Design review of an antibody Fv against Cas2

The target is the bacterial CRISPR-associated endoribonuclease Cas2.

Target sequence, whose residues carry no prefix: MWVFVMFDLPVGTKKERKMATTFRNDLLDLGFEMSQFSVYQKYCPSTEKAEAVGDQIQLRLPPGGKVDILTVTDRQFGNMRRFYAQKVSEENDGRPKQLQLF

Starting Fv, with heavy (H:) and light (L:) chains each numbered sequentially: VH: QVQLVQSGAEVKKPGASVKVSCKASGYDFADYIMNWVRQAPGQGLEWMGWINIGRSTTNYAQKVQGRVTMTADTSTSTAYMDLRSLRSDDTAVYYCARLDPFSPHLGMDVWGQGTTVTVSS VL: DIVMTQTPLSLSVTPGQPASISCKSSQSLVDSNGNSYLYWYLQKPGQPPQLLIYKASNRFSGVPDRFSGSGSGTDFTLKISRVEAEDVGIYYCMQAFRTPFTFGQGTKVEIK

Predicted starting complex, target first:
């Protein structure tokens, strides 16, 4: 299963910026990787592990903003449609598929 | 000085409700999670749930889901646990315990003194 | 729910001698980064519980160094290198890996 965390956190004050940075670091410490700005993803081998990681995120939520947690199956994740733009110079050299990560 | 002071003992009949208060001082109340843990006479500890005070969001143990409501009043720095449809097996000491979601420990580091709730027919 | 099992349930110790308490979980408490969400609390007579050990092996602030925690995954141990009179009470392990958070049955430590 894949767990996605998507958030929009306030950053107007020094305290809010510190809390937002702490939350991002907490996601990395929980084994998430950044998919794109404010979107993090983690593979979980079971429903129990996905639920446990959701509880750990809920425990660490900052007091403001919005945080969404979405769990999808491996099939749904594998069927994700990905569209990206490459820099013209990089695209023209025929790079291997693995350089076109998300 | 960080402190959690709970309301006094309660004696209730089956089917009634009880609301235990937990007044916090010495820290930024809205930045913390408040846990509620109970202990039946001669028994171990049982976690009931938490409230994330700044978000007003809750997580309840399934055993008490539907009978418990956890709330907080940031203007008075007071957390509340309301348990409804009381049964004799709800007789326990009820503790509030804070948790700092930004700490490296993520443990319940400060506890209230406990509130004894007795449910008798 | 994750079941936490403590052994022994009661322990009588000569002052100055070591004590050891075992805690086993029905499921692994370790995350992908190696953190074990296992906690030890002490409830002294007539007092609320107090945090001793967090994340299996870390002493909480102000806890004497005679207390140590070890273990990972499902098997955990609390050791007291030299039991003192102030260590009397009931020791609880608790998992905070998944809700509901669950406690062991408790281990009563007494001085004989």
């Amino acid at each position: 299963m894949w767990v996605f965390v998507m958030f929009d956190l306030p950053v107007g004050t020094k305290k809010e910026r510190k809390m937002a940075t702490t939350f991002r670091n907490d996601l990395l410490d929980l084994g998430f990787e950044m998919s794109q700005f404010s979107v993090y993803q983690k593979y979980c081998p079971s429903t129990e592990k996905a639920e446990a990681v959701g509880d750990q995120i809920q425990l660490r939520l900052p007091p403001g903003g919005k945080v969404d947690i979405l769990t999808v199956t491996d099939r749904q994740f594998g069927n994700m449609r990905r569209f990206y733009a490459q820099k013209v110079s990089e695209e023209n050299d025929g790079r291997p598929k693995q350089l076109q990560l998300f | 000085q960080v402190q959690l002071v709970q309301s006094g003992a309660e004696v209730k009949k089956p089917g009634a409700s009880v609301k235990v208060s937990c007044k916090a001082s010495g820290y930024d109340f809205a930045d913390y999670i408040m846990n509620w843990v109970r202990q039946a006479p001669g028994q171990g500890l049982e976690w009931m749930g938490w409230i994330n005070i700044g978000r007003s969001t809750t997580n309840y143990a399934q055993k008490v889901q539907g009978r418990v409501t956890m709330t907080a009043d940031t203007s008075t720095s007071t957390a509340y646990m309301d348990l409804r449809s009381l049964r004799s097996d709800d007789t326990a000491v009820y503790y509030c315990a804070r948790l700092d979601p930004f700490s490296p420990h993520l443990g319940m580091d400060v506890w209230g003194q406990g509130t004894t709730v007795t449910v008798s027919s | 729910d994750i079941v936490m099992t403590q052994t022994p349930l009661s322990l009588s110790v000569t002052p100055g001698q070591p004590a050891s308490i075992s805690c086993k979980s029905s499921q692994s408490l370790v995350d992908s980064n190696g953190n074990s969400y296992l906690y030890w609390y002490l409830q002294k007579p007539g007092q609320p519980p107090q945090l001793l050990i967090y994340k299996a092996s870390n002493r909480f602030s102000g806890v004497p160094d005679r207390f140590s925690g070890s273990g990972s995954g499902t098997d955990f141990t609390l050791k007291i290198s030299r039991v003192e009179a102030e260590d009397v009470g009931i020791y609880y392990c608790m998992q905070a890996f998944r809700t509901p958070f669950t406690f062991g049955q408790g281990t009563k430590v007494e001085i004989k």

None of these antibodies was made or assayed, so every structure and outcome here is a prediction.

H:Phe102Ile, in CDR-H3, gives a better predicted binder than the starting design. The phenylalanine lies against Met19 and Thr22 on a target helix. Isoleucine keeps only Thr22, but H:Asp31 now meets Met19, H:Asn52 hydrogen-bonds to the Leu61 backbone, and H:Leu106 reaches Arg60. A less bulky hydrophobic residue may let the neighbouring loops settle closer. This variant becomes the parent for further swaps.

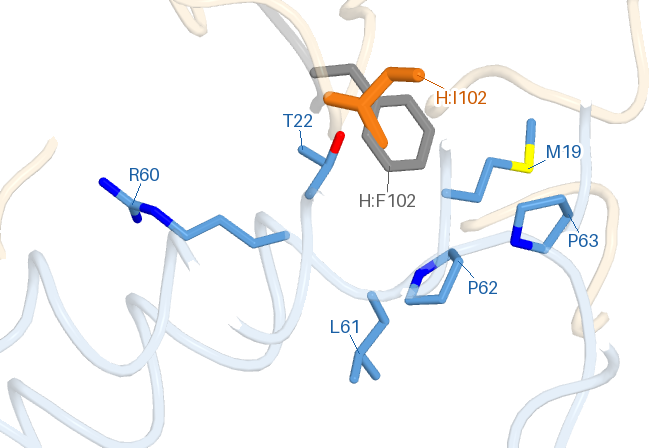
H:Phe102Ile near Met19 and Thr22, with the old side chain gray, the new one orange and target residues blue. Throughout, dashed lines are the polar contacts of just the one model drawn; the text goes by what most predictions agree on, which may be fewer bonds.

L:Ser32Asp, in CDR-L1, leaves predicted binding about level with the parent. The serine's hydrogen bond to Lys42 becomes a salt bridge, whose benefit may be offset by the cost of stripping water from a charge. Serine stays.

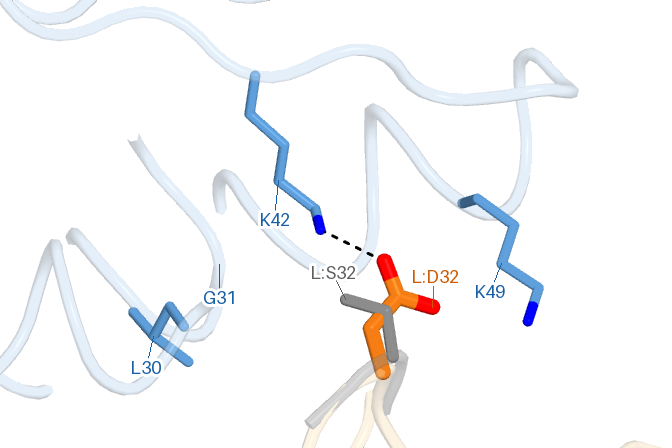
L:Ser32Asp beside Leu30, Gly31, Lys42 and Lys49.

H:Arg55Leu, in CDR-H2, is a large predicted loss. Arginine rests against Leu61 and Pro63 while hydrogen-bonding to the backbone of Pro62, Gly64 and Gly65. A leucine side chain cannot donate such bonds, and the variant cannot be placed reliably on the target. Arginine, which appears to anchor this target loop, is retained.

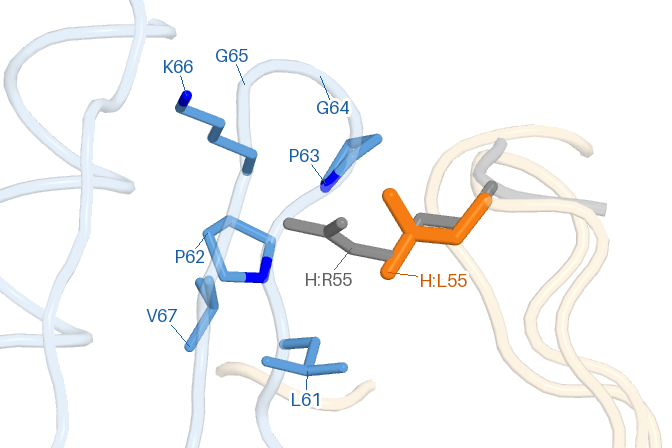
H:Arg55Leu with the target stretch from Leu61 to Val67.

With H:Ile102Val, the modelled interface deteriorates. Both side chains touch Thr22, so the contacts do not explain the difference. Valine is one carbon smaller and may fill the space less well. The parent keeps isoleucine.

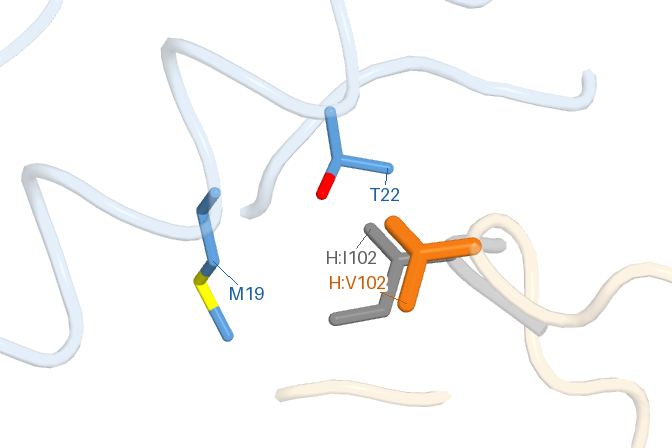
H:Ile102Val next to Met19 and Thr22.

H:Pro101Glu, in CDR-H3, makes a far poorer predicted binder and is dropped. In the parent, proline sits against Arg60. Glutamate could in principle pair with that arginine, but no dependable binding arrangement emerges. Proline restricts its own backbone, so it may be holding the loop in a useful shape.

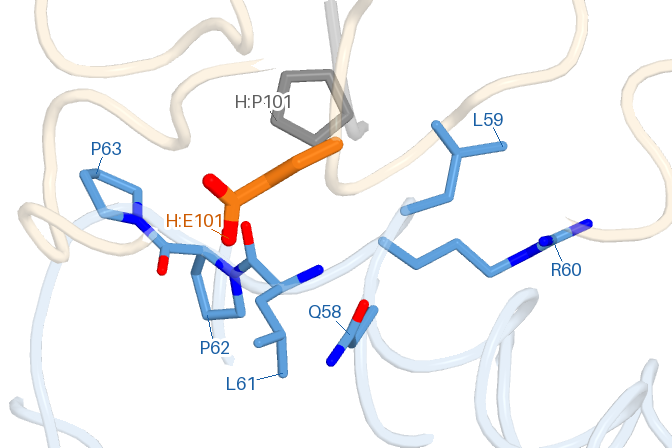
H:Pro101Glu laid onto the parent's pose, near Leu59, Arg60 and Leu61.

H:Pro101Leu brings a large predicted loss. Leucine offers a nonpolar replacement for the ring that meets Arg60, yet the antibody's position on the target becomes uncertain. That both charged and hydrophobic replacements fare badly suggests proline's geometry matters, and it stays.

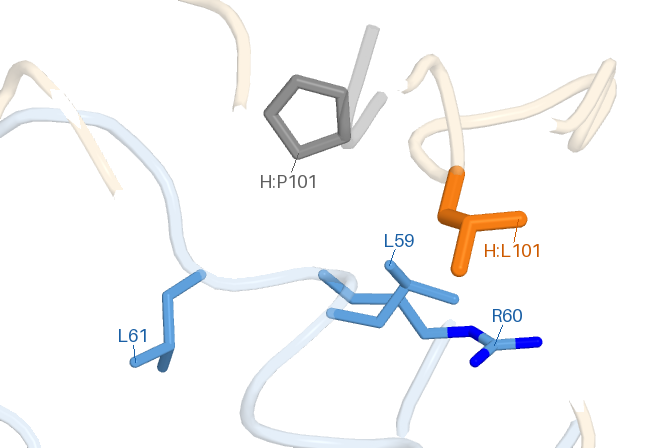
H:Pro101Leu superimposed on the parent's pose, with Leu59, Arg60 and Leu61.

The swap H:Ile102Glu makes the modelled interface deteriorate sharply. Glutamate only grazes Thr22, where isoleucine fitted closely. H:Asp31 loses its salt bridge to Lys15 and its contact with Met19, and H:Asn52 releases the Leu61 backbone. Added contacts with Leu59 do not compensate. The position seems to suit a medium-sized hydrophobic residue, and isoleucine remains.

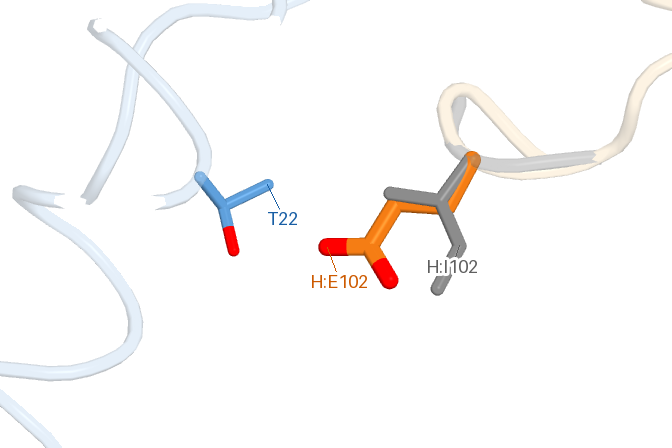
H:Ile102Glu beside Thr22, with the parent laid onto the variant's pose.

L:Phe97Val, in CDR-L3, produces no clear predicted change. The ring's contact with Ala52 disappears, while the hydrogen bond to Gln56 survives, being made by the antibody's backbone. The ring apparently adds little, and the parent is unchanged.

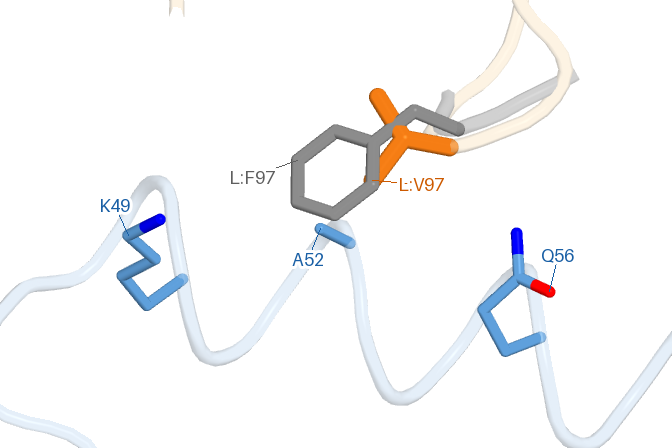
L:Phe97Val among Lys49, Ala52 and Gln56.

Next door, L:Arg98His is neither a better nor a poorer predicted binder. Arginine forms a salt bridge with Glu51 and touches Ala52. Histidine lies against both and hydrogen-bonds to Asp55, which looks like an even trade for the salt bridge. The swap is not carried forward.

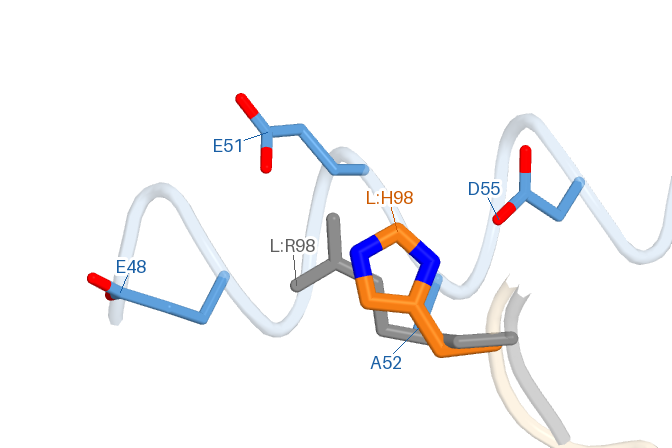
L:Arg98His facing Glu48, Glu51, Ala52 and Asp55.

L:Asp31Glu, in CDR-L1, is a predicted gain. Aspartate hardly reaches Asp29 and Leu30, whereas glutamate settles against Leu30 and forms a salt bridge with Lys42. The extra methylene probably brings the same charge within range of a partner. Elsewhere, H:Arg55 adds a backbone-to-backbone hydrogen bond with Pro63, and L:Asn33 shifts its bond from the backbone of Asp29 to the side chain. This variant is the new parent.

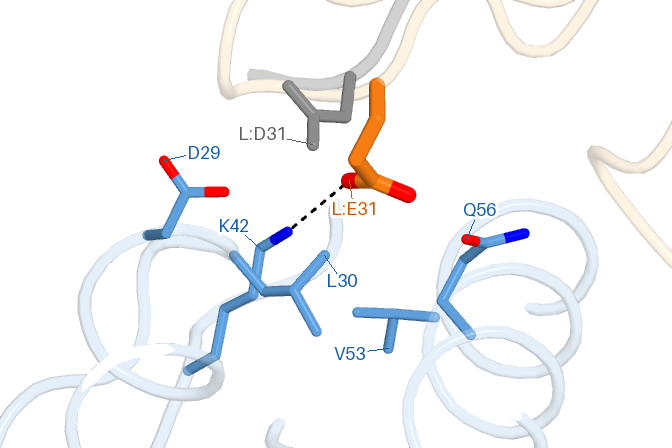
L:Asp31Glu with Asp29, Leu30 and Lys42.

L:Tyr37Glu, in the same loop, yields a much poorer predicted binder. Tyrosine leans on Gln56 and hydrogen-bonds to Arg60. Glutamate keeps the Gln56 contact and makes a salt bridge to Arg60, which looks favourable locally. However, the heavy chain loses its contact from H:Asp31 to Met19 and its hydrogen bonds to the backbone of Leu61 and Pro63. The new charge may shift how the whole Fv sits, and the swap is discarded.

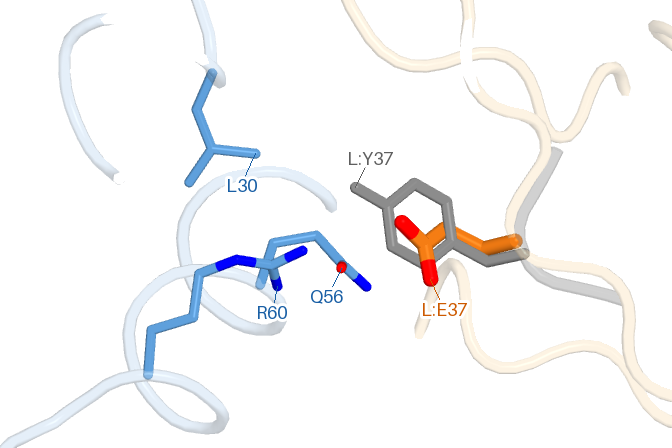
L:Tyr37Glu near Leu30, Gln56 and Arg60.

With H:Arg55Tyr, the modelled interface deteriorates markedly. Tyrosine lies along Leu61, Pro62 and Gly65 and still bonds to the Pro62 backbone, but the hydrogen bonds to Pro63, Gly64 and Gly65 are gone. So are those from H:Asn52 to Leu61 and from H:Asn59 to Gln58. A hydroxyl apparently cannot replace the spread of donors on arginine, which is kept.

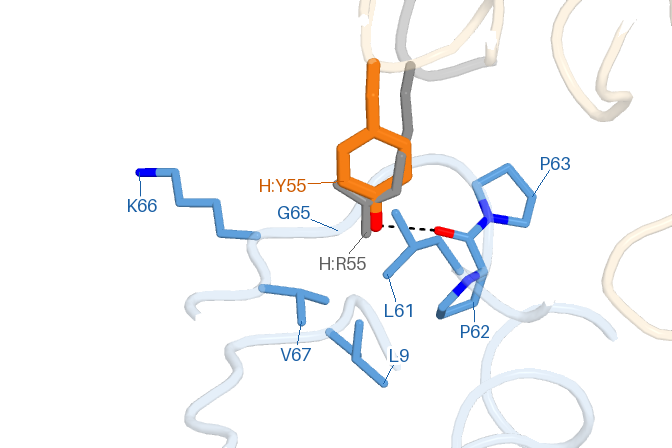
H:Arg55Tyr against Leu61, Pro62, Pro63 and Gly65.

H:Ile33Pro, in CDR-H1, results in a large predicted loss. Either residue touches Leu59, so the cause probably lies in how proline reshapes the backbone. H:Asp31 leaves Met19, H:Ile102 leaves Thr22, and H:Arg55 loses its backbone bond with Pro63. New hydrogen bonds to Gln58, Lys49 and Asp29 do not make up for this, and isoleucine stays.

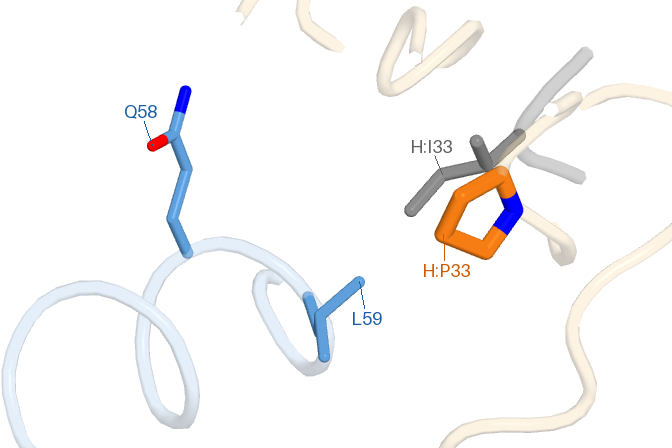
H:Ile33Pro beside Gln58 and Leu59.

L:Thr99Ile, in CDR-L3, improves the modelled interface greatly. Threonine touches Asp55 and hydrogen-bonds to it through both side chain and backbone. Isoleucine gives up the side-chain bond, keeps the rest and extends to Gln58. Its neighbour L:Arg98 now lies against Asp55 and forms a salt bridge with it, while L:Asn33 regains the Asp29 backbone. The larger nonpolar group probably covers the helix better, and may free Asp55 to pair with the arginine. The variant takes over as parent.

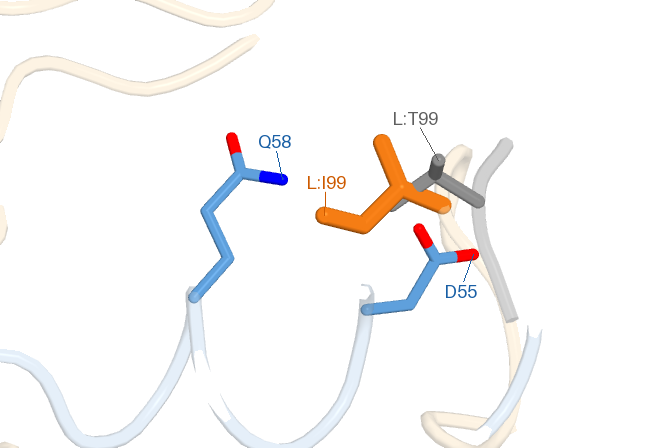
L:Thr99Ile with Asp55 and Gln58.

L:Ile99Val is a poorer predicted binder than this parent. Valine holds the backbone bond and the contact with Asp55 but falls short of Gln58, and L:Arg98 sits less snugly on Asp55. As valine is about the size of threonine, reach seems to matter here beyond nonpolar character alone. Isoleucine is retained.

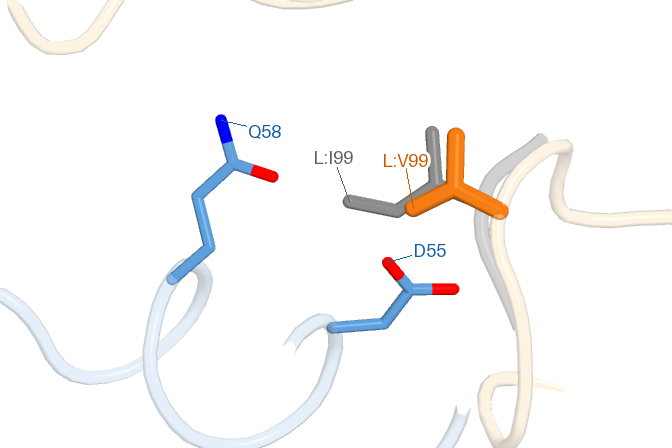
L:Ile99Val alongside Asp55 and Gln58.

L:Tyr37Asn leaves the modelled interface about as good as before. Asparagine only brushes Gln56 and lacks tyrosine's hydrogen bond to Arg60, while L:Glu31 switches its salt bridge from Lys42 to Arg60, perhaps compensating. The earlier loss with glutamate at this position therefore seems due more to its charge than to the missing ring. The parent keeps tyrosine.

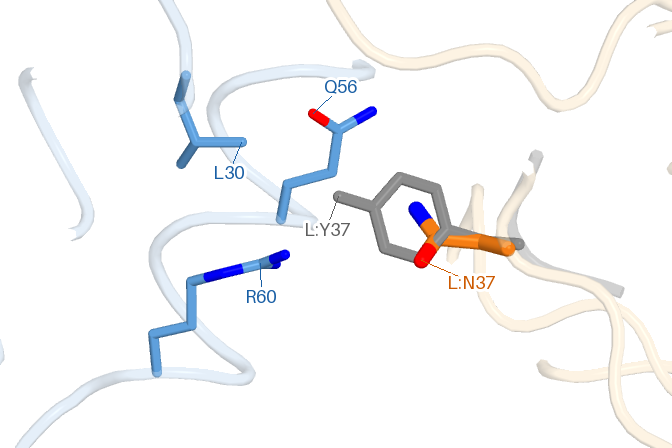
L:Tyr37Asn near Leu30, Gln56 and Arg60.

H:Pro101Leu, repeated on the current parent, is a predicted loss. Proline's close contact with Arg60 gives way to glancing ones with Leu59 and Arg60. H:Leu99 and H:Leu106 also come away from Leu59, and H:Ile102 from Thr22. This loosening along CDR-H3 supports the idea that proline organizes the loop, and the swap is not adopted.

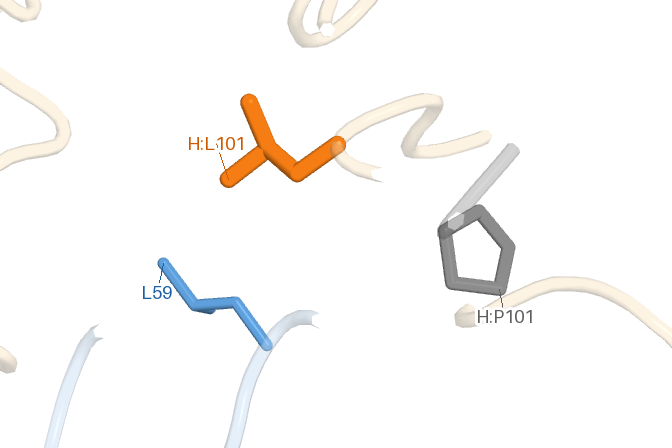
H:Pro101Leu near Leu59, with the parent laid onto the variant's pose.

The best design combines H:Phe102Ile, L:Asp31Glu and L:Thr99Ile. It is a far better predicted binder than the starting Fv, and its interface is modelled with confidence.

Final sequence: VH: QVQLVQSGAEVKKPGASVKVSCKASGYDFADYIMNWVRQAPGQGLEWMGWINIGRSTTNYAQKVQGRVTMTADTSTSTAYMDLRSLRSDDTAVYYCARLDPISPHLGMDVWGQGTTVTVSS VL: DIVMTQTPLSLSVTPGQPASISCKSSQSLVESNGNSYLYWYLQKPGQPPQLLIYKASNRFSGVPDRFSGSGSGTDFTLKISRVEAEDVGIYYCMQAFRIPFTFGQGTKVEIK

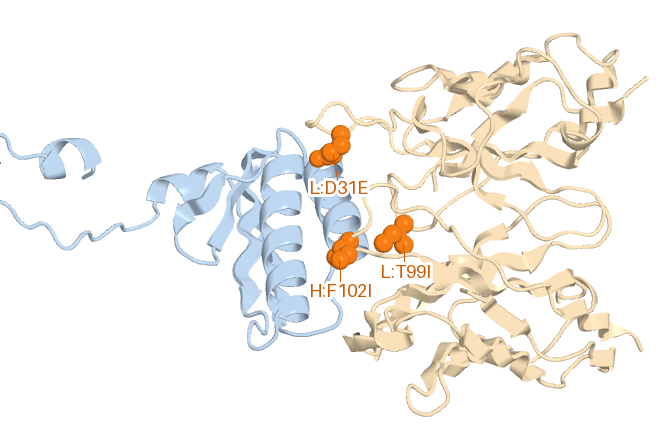
The final complex, with Cas2 pale blue, the Fv pale orange and the side chains that differ from the start as orange spheres.

Against Cas2, the predictions favor a nonpolar core around Leu59, supplied here by H:Ile33, H:Trp50, H:Leu99, H:Leu106 and L:Phe101. Beside it, they favor H:Arg55 donating hydrogen bonds to the backbone of the Pro62 to Gly65 loop, and a rigid H:Pro101 against Arg60. Side-chain length matters at the surrounding sites. Isoleucine is preferred to valine both at H:102, against Met19 and Thr22 in the final model, and at L:99, spanning Asp55 and Gln58. At L:31, glutamate has the reach for Leu30 and Lys42.

The models tolerate L:Ser32Asp, L:Tyr37Asn, L:Phe97Val and L:Arg98His individually, without benefit. They argue against replacing H:Arg55 or H:Pro101, putting proline at H:33, or placing glutamate at H:102 or L:37. A new salt bridge is not enough by itself: the predictions favor swaps that improve the fit while preserving the heavy chain's hold on Met19, Thr22 and the loop beginning at Leu61.